# A nanobody at the helical face of a DUF2795 domain

The starting design was a 126-residue nanobody set against a DUF2795 domain-containing protein from Actinomycetospora. All structures and outcomes described here were computed, and none was measured experimentally.

Target sequence: MEDVKASAFADLLQDVAFPVRRPQIAAAVEGRGVDPLVRRKIEQIPDREYTDVFDIVVALSLTPAHLKGRRPL

Starting nanobody: EVQLVESGGGLVQAGDSLRLSCTASGRTSSTYLMAWFRQAPGKEREFVSVILPLVDATDYADSVRGRFSISADSAKNTVYLQMNSLKPEDTAVYYCAVTQHPRYGPLRRPSDFDHWGQGTQVTVSS

Backbone model:
């Protein structure tokens, strides 16, 4: 499942001080057994300041995880 | 077209609880966000709470955090706002709103939402 519940994602970031940007989000989930599809979404969300877990989870939900079968136009 | 119907408003006393419901009809996407806003007389419409049901993500205005709780029943296309410990300053018309095409950003502004209900009146007396 490429979607992650907000509570599970909050647990992954419990030691993180907000605001954060994409590299800090990626680092925070590293080594924590996060679904590979969620990891790909994290790589693709905008690199901007995220103010809280809700902000991140919405961005992940808007971002497709799968690039398999897709080609540049 | 999405249509929204709010219910559950009424007249209560300070300290009471109310539960508002908002039912969506029409086509909905899996990434829809539903929110509650409120408008007191002479004031601008203000954000109350928002939910992304797909992943149970919720957020609240500071003025209601800890007293109000938003939840969803996706099988019924319904979102609820449980309002506890009501105060006279919670008196307002409560609107539900939805967007099926959310954009990146904080999603707390009325302009972030595409469809609105007619509103339900909540009056809290001293």
């Amino acid at each position: 499942m490429e979607d992650v519940k907000a509570s599970a994602f909050a647990d992954l970031l419990q030691d993180v001080a907000f605001p954060v940007r994409r590299p800090q989000i990626a680092a925070a989930v590293e080594g924590r057994g996060v679904d590979p599809l969620v990891r790909r979404k994290i790589e693709q969300i905008p690199d901007r300041e995220y103010t809280d877990v809700f902000d991140i989870v919405v961005a992940l939900s808007l971002t497709p995880a799968h690039l398999k079968g897709r080609r540049p136009l | 077209e999405v249509q929204l119907v709010e219910s559950g408003g009424g007249l209560v006393q300070a300290g009471d609880s109310l539960r508002l419901s908002c039912t969506a009809s029409g086509r909905t996407s899996s990434t829809y966000l539903m929110a509650w806003f409120r408008q007191a007389p002479g004031k601008e419409r203000e954000f109350v709470s928002v939910i992304l049901p797909l992943v149970d993500a919720t957020d609240y205005a500071d003025s209601v955090r800890g007293r109000f709780s938003i939840s969803a029943d996706s099988a019924k296309n319904t979102v609820y706002l449980q309002m506890n410990s009501l105060k006279p300053e919670d008196t307002a018309v409560y609107y539900c709103a939805v967007t099926q095409h959310p954009r990146y950003g904080p999603l707390r502004r009325p302009s972030d939402f595409d469809h609105w209900g007619q509103g339900t009146q909540v009056t809290v007396s001293s």

Residues are numbered sequentially along each chain, without an antibody numbering scheme.

The binder's CDR2 lay across the target's helices, with Val50, Ala57 and Asp59 against target Phe54 and Leu52 on target Val58. Binder Leu54, Val55 and Asp56 met the target's N-terminal stretch, while Pro102 and Tyr104 of CDR3 rested on target Leu62. Each trial edited the best binder so far, called the parent sequence.

## CDR2 and the surface around target Phe54

Trial 1 changed Ala57 to Leu and Pro102 to Ile, residues that had touched target Phe54 and Leu62, respectively. The pair was predicted to strongly disfavor binding. No reliable pose emerged, so neither edit could be singled out.

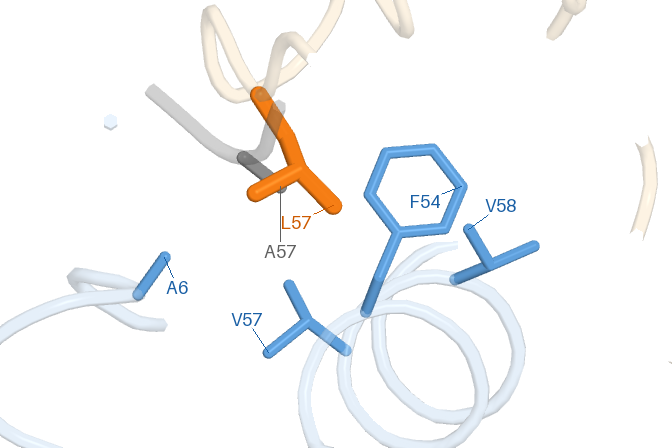
Ala57 to Leu near target Ala6, Phe54, Val57 and Val58, with the old side chain gray, the new one orange and target residues blue. In every panel, a dashed line is a polar contact in that particular model; the discussion ignores those that don't recur across predictions.

Trial 2 made one edit beside target Phe54, Ala57 to Ser. Predicted affinity was lower than the parent's. The complex could not be modelled with confidence, perhaps because a hydroxyl was poorly accommodated on this nonpolar surface.

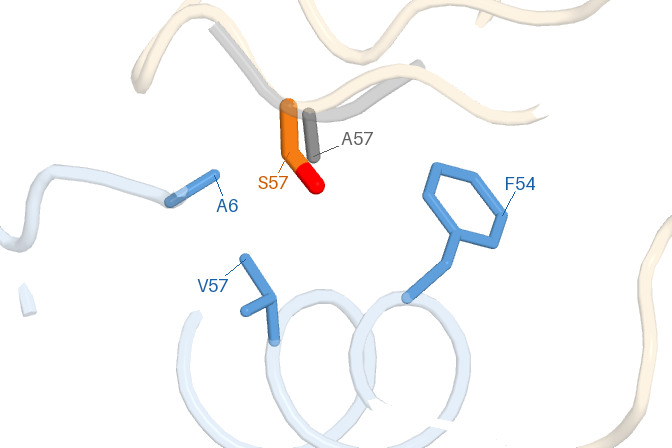
Ala57 to Ser near target Ala6, Phe54 and Val57.

Trial 3 combined Asp56 to Leu, at a salt bridge with target Lys5, and Leu107 to Glu, at a glancing contact with target Val58. The computed outcome was essentially flat. Leu56 found no stable partner and Glu107 sat near the like charge of target Asp55, so the salt bridge seemed dispensable. The parent was kept.

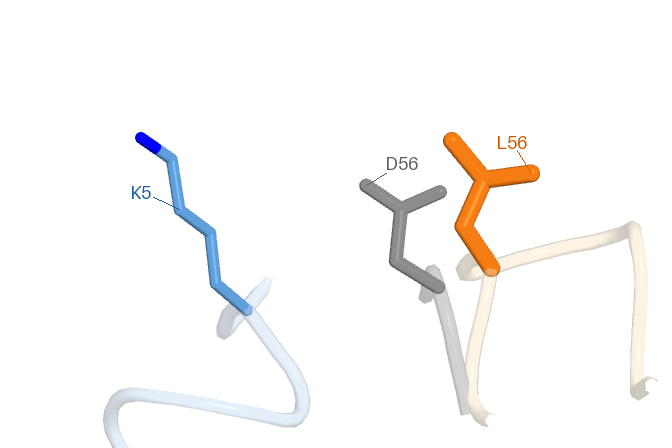
Asp56 to Leu beside target Lys5.

Trial 4 changed Asp59 to Asn, where the aspartate had lain against target Phe54 and close to target Asp52. This edit was predicted to favor binding and was carried forward. Asn59 retained the packing and hydrogen-bonded to Asp52. A neutral amide of nearly the same shape had probably turned repulsion into attraction.

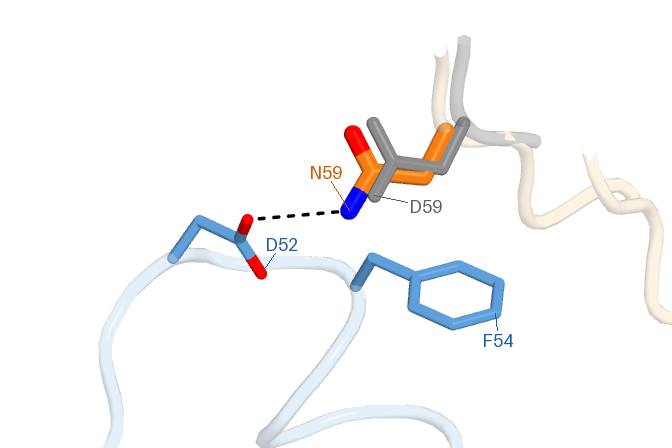
Asp59 to Asn beside target Asp52 and Phe54.

Trial 5 changed Ala57 to Phe, Tyr104 to Asn and Leu107 to Asn. The alanine had touched target Phe54 and the leucine target Val58, while the tyrosine had covered target Pro46, Ala59 and Leu62 and hydrogen-bonded to Thr63. Predicted affinity was higher, and all three edits entered the parent sequence.

Phe57 spread over target Ala6, Ala10, Val53, Phe54 and Val57. Asn104 hydrogen-bonded to target Arg48, Asn107 only grazed Val58, and binder Arg108 gained a salt bridge with target Asp52. Filling the hydrophobic patch between the helices was a plausible source of the gain, although no edit was isolated.

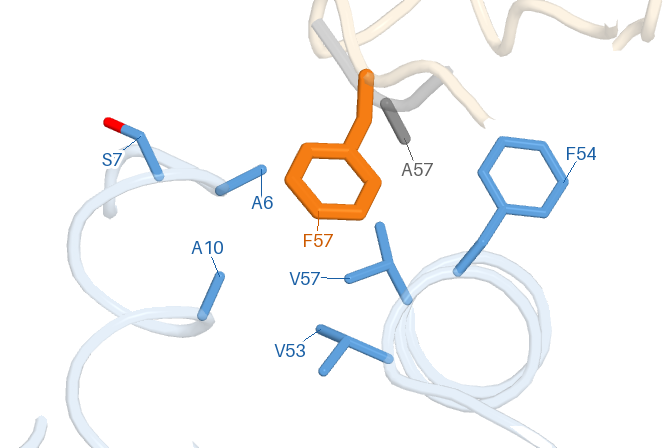
Ala57 to Phe among target Ala6, Ser7, Ala10, Val53, Phe54 and Val57.

## The flanks of the helical face

Trial 6 made Ile51 to Leu, Asn59 to Pro and Pro102 to Asn. Ile51 had brushed target Phe54, Asn59 had bonded to target Asp52, and Pro102 had rested on target Leu62. The computed outcome was strongly negative, with no dependable pose. Proline could not supply the amide's hydrogen bond and may have distorted the strand, but the other edits could also have contributed.

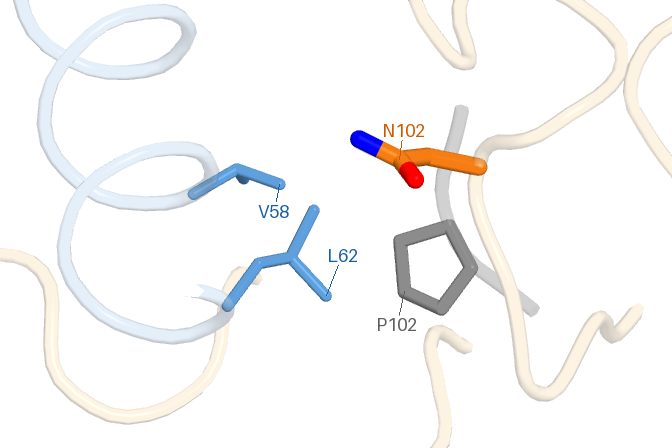
Pro102 to Asn near target Val58 and Leu62, superimposed on the parent's pose.

Trial 7 changed Leu52 to Ala, Val55 to Thr and Gly105 to His. The leucine had contacted target Phe54 and Val58, the valine target Ala6 and Leu73, and the glycine had skimmed target Arg48 and Asp55. Together the edits were predicted to weaken binding greatly. Ala52 scarcely reached Phe54, Thr55 moved to target Asp3, and His105 added little. Lost hydrophobic packing was a likely cause.

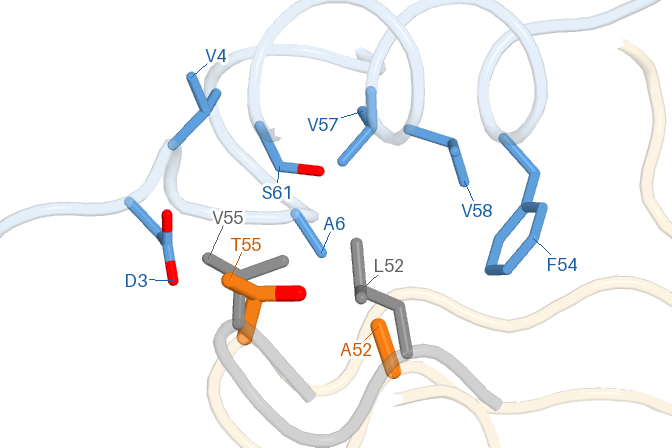
Val55 to Thr and Leu52 to Ala near target Asp3, Ala6, Phe54 and Val58.

Trial 8 changed Tyr32 to Ala in CDR1 and Gln100 to Asn in CDR3; neither residue had made a lasting target contact. Predicted affinity rose, and both edits were carried forward. The new residues also stayed clear of the target, but binder Thr31 now packed on target Leu62 and binder Pro106 on target Thr51. The smaller side chains may have let the loops settle differently.

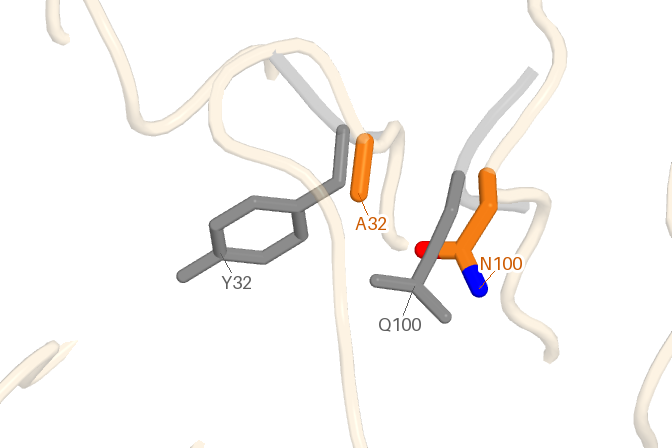
Tyr32 to Ala and Gln100 to Asn, with no target residue close enough to draw.

Trial 9 combined Val50 to Phe, Leu52 to Met and Asn59 to Gln, all at positions touching target Phe54. Computed against the parent, the outcome was sharply negative. No convincing pose was found; longer side chains may together have crowded the target's ring.

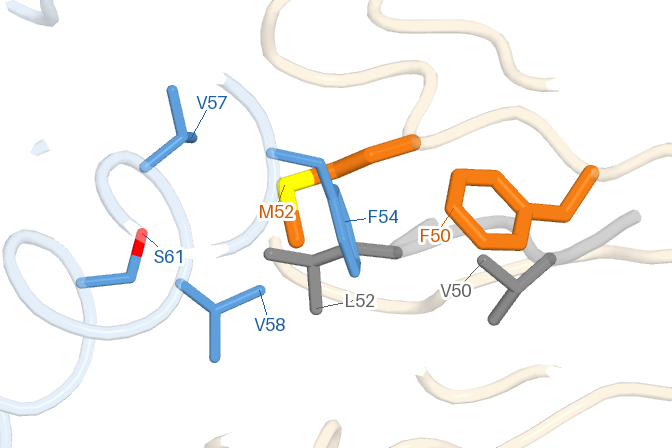
Leu52 to Met and Val50 to Phe near target Phe54, Val57, Val58 and Ser61.

## CDR3 and the edges of the site

Trial 10 changed Phe57 to Leu on the hydrophobic patch, Pro106 to Arg at target Thr51, and Arg108 to Lys at the salt bridge with target Asp52. The set was predicted to disfavor binding heavily. Lys108 preserved the bridge, but Leu57 missed target Ala10 and Val53, and Arg106 had no consistent partner. Reduced packing at either position could have been responsible.

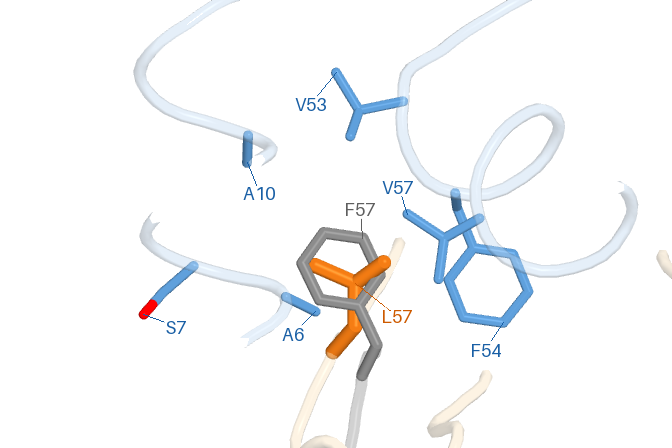
Phe57 to Leu near target Ala6, Ala10, Val53, Phe54 and Val57.

Trial 11 paired Leu54 to Val, at a faint contact with target Ser61 and Arg71, with Pro106 to Arg at target Thr51. Predicted affinity was far lower. Val54 lost touch with the target, while Arg106 still reached Thr51. These small contact changes did not explain the drop, though proline may have been bracing the loop.

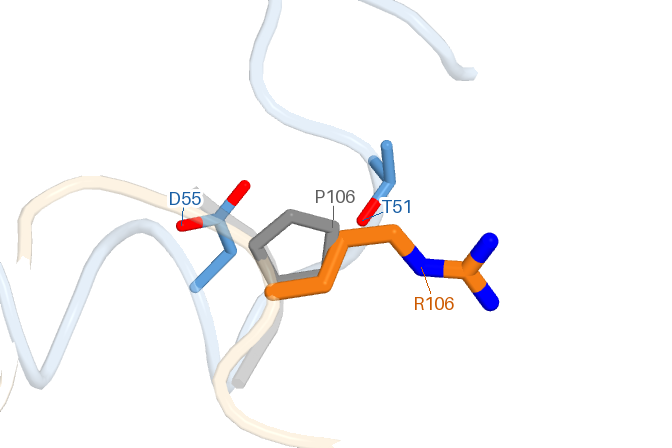
Pro106 to Arg near target Thr51 and Asp55.

Trial 12 made Thr31 to Val, Val50 to Lys and Gly105 to Glu. The old residues had touched target Leu62, touched Phe54, and skirted Arg48 and Asp55, respectively. The computed result was strongly negative, and the pose was uncertain. Burying a lysine against Phe54 was one plausible penalty.

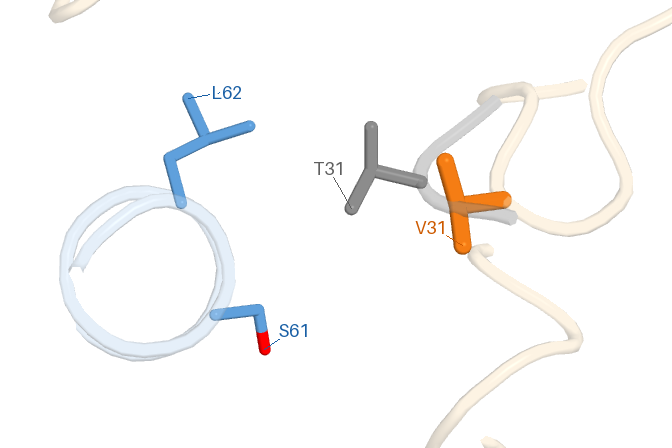
Thr31 to Val near target Ser61 and Leu62, overlaid on the parent's pose.

Trial 13 changed only Arg108 to Trp, at the salt bridge with target Asp52. The edit was predicted to strongly disfavor binding and left no trustworthy pose. Tryptophan could not pair with the carboxylate as arginine had, and its bulk may have added a clash.

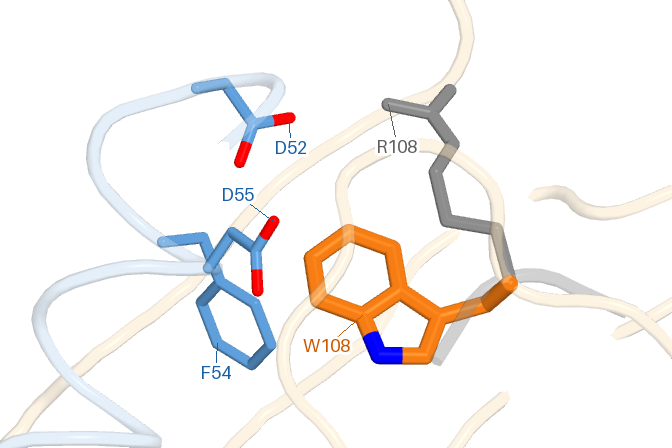
Arg108 to Trp near target Asp52, Phe54 and Asp55, placed on the parent's pose.

## The patch between the helices and its surroundings

Trial 14 changed Leu54 to Arg near target Ser61 and Arg71, Phe57 to Met on the hydrophobic patch, and Pro102 to Arg at target Leu62. Modelled affinity fell far below the parent's. Arg54 hydrogen-bonded to Ser61 and the backbone of target Leu73, but lay near the positive charges of target Lys41 and Arg71. Met57 missed target Ala10, Arg102 made only slight contact, and binder Asn104 lost target Arg48. Repulsion and poorer packing probably outweighed the new bonds.

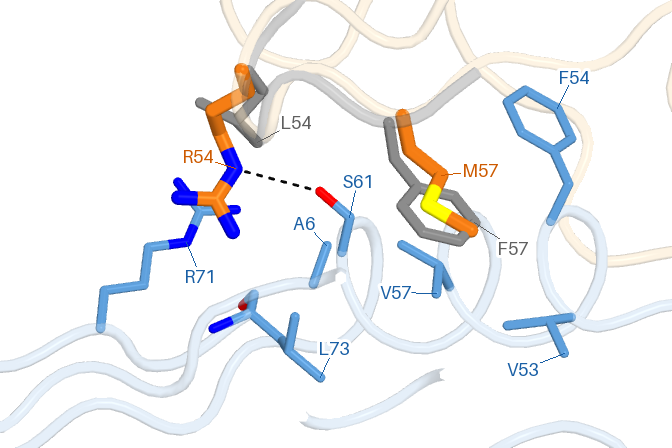
Phe57 to Met and Leu54 to Arg near target Ala6, Phe54, Ser61, Arg71 and Leu73.

Trial 15 combined Phe57 to Ala on the patch, Pro106 to Arg at target Thr51, and His101 to Asp, where there had been no persistent contact. The computed outcome was a large loss. Ala57 reached only target Phe54 and Val57, Asp101 stayed unengaged, and Arg106 retained Thr51. Binder Asn104 also let go of target Arg48. The uncovered patch likely contributed.

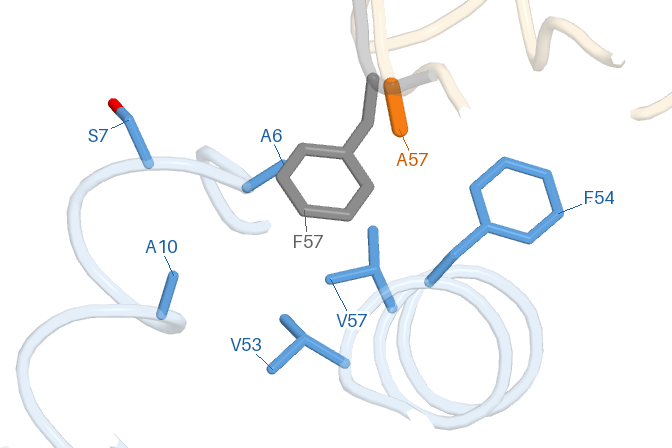
Phe57 to Ala near target Ala6, Ala10, Val53, Phe54 and Val57.

Trial 16 made Leu52 to Lys, Phe57 to Ser and Asn59 to Arg, replacing residues that had all packed on target Phe54. The edits were predicted to impair binding severely. Arg59 formed a salt bridge with target Asp52 and a hydrogen bond to target Thr51, but Lys52 left Phe54 and Val58, and Ser57 covered much less of the patch. The polar gains apparently could not repay the lost packing.

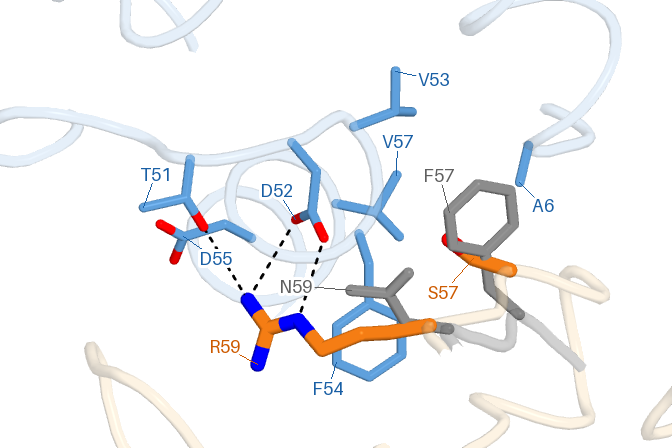
Phe57 to Ser and Asn59 to Arg near target Thr51, Asp52, Phe54 and Val57.

Trial 17 changed Ile51 to Leu at the edge of target Phe54, Phe57 to Trp on the patch, and Pro106 to Gly at target Thr51. Expected affinity was much lower, and no pose could be trusted. The indole may have been too large, or the glycine too flexible.

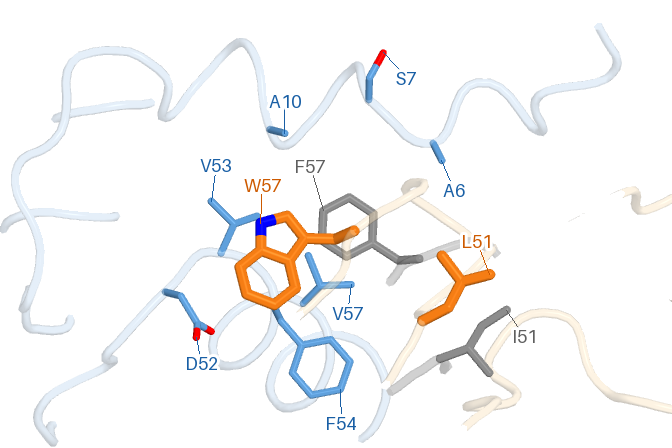
Phe57 to Trp and Ile51 to Leu near target Ala6, Ala10, Val53 and Phe54.

Trial 18 changed Asn107 to Asp, where the amide had just grazed target Val58. The computed outcome was strongly negative, without a credible pose. Repulsion from target Asp55 was conceivable, but glutamate here had been tolerated in trial 3, in an earlier parent and alongside another edit, so the cause remained unclear.

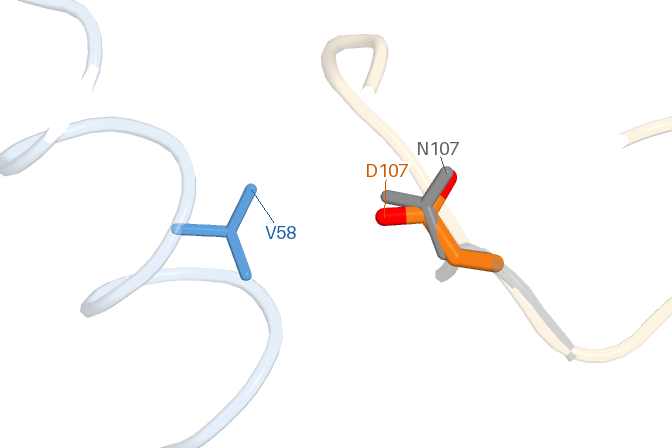
Asn107 to Asp near target Val58, set onto the parent's pose.

Trial 19 made Phe57 to Asn on the patch, Gly105 to Tyr beside target Arg48 and Asp55, and Pro106 to Asn at target Thr51. The combination was predicted to disfavor binding greatly. Asn57 hydrogen-bonded to the backbone of target Phe54 but missed Ala10 and Val53. Tyr105 packed on Arg48, and Asn106 only brushed Asp55. Binder Leu33 and Leu52 also came off Phe54, suggesting a loosened core.

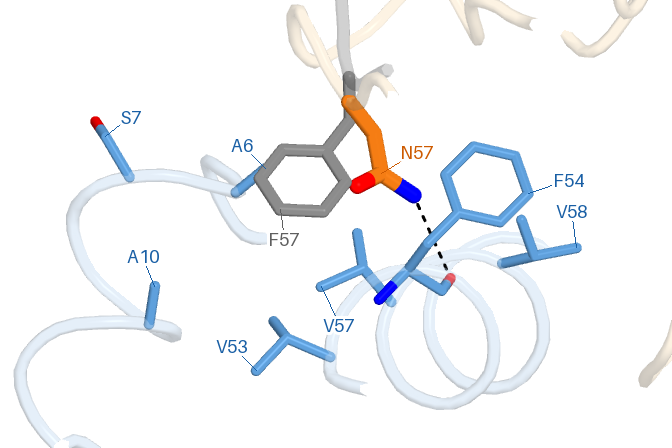
Phe57 to Asn near target Ala6, Ala10, Val53, Phe54 and Val57.

## What the target asks of a binder

The best design was that of trial 8, with a confidently modelled interface and far better predicted binding than the start. It carried Tyr32 to Ala, Ala57 to Phe, Asp59 to Asn, Gln100 to Asn, Tyr104 to Asn and Leu107 to Asn.

Final nanobody: EVQLVESGGGLVQAGDSLRLSCTASGRTSSTALMAWFRQAPGKEREFVSVILPLVDFTNYADSVRGRFSISADSAKNTVYLQMNSLKPEDTAVYYCAVTNHPRNGPNRRPSDFDHWGQGTQVTVSS

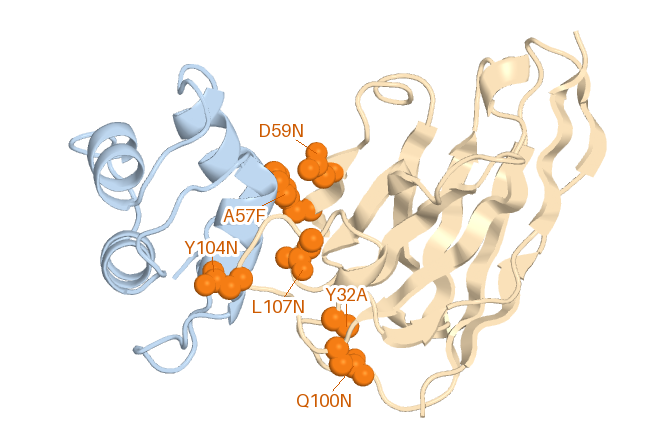
The final complex, with the target pale blue, the binder pale orange and side chains that differ from the start as orange spheres.

The predictions favored a hydrophobic core around target Phe54, built from binder Leu33, Val50, Leu52 and Phe57, with the last extending to target Ala6, Ala10, Val53 and Val57. Every replacement of Phe57 fared much worse, though always alongside other edits. At target Asp52, the models favored a neutral hydrogen-bond donor at binder position 59 and a positive side chain at 108. The rim was held by binder Thr31 and Pro102 on target Leu62, Asn104 on target Pro46 and Arg48, and Pro106 on target Thr51.

The predictions argued against acidic residues at binder position 59 or, in the final design, 107, and against tryptophan at 108. More tentatively, they disfavored charge or crowding in the core, positive charge near target Lys41 and Arg71, and replacing either CDR3 proline at the rim.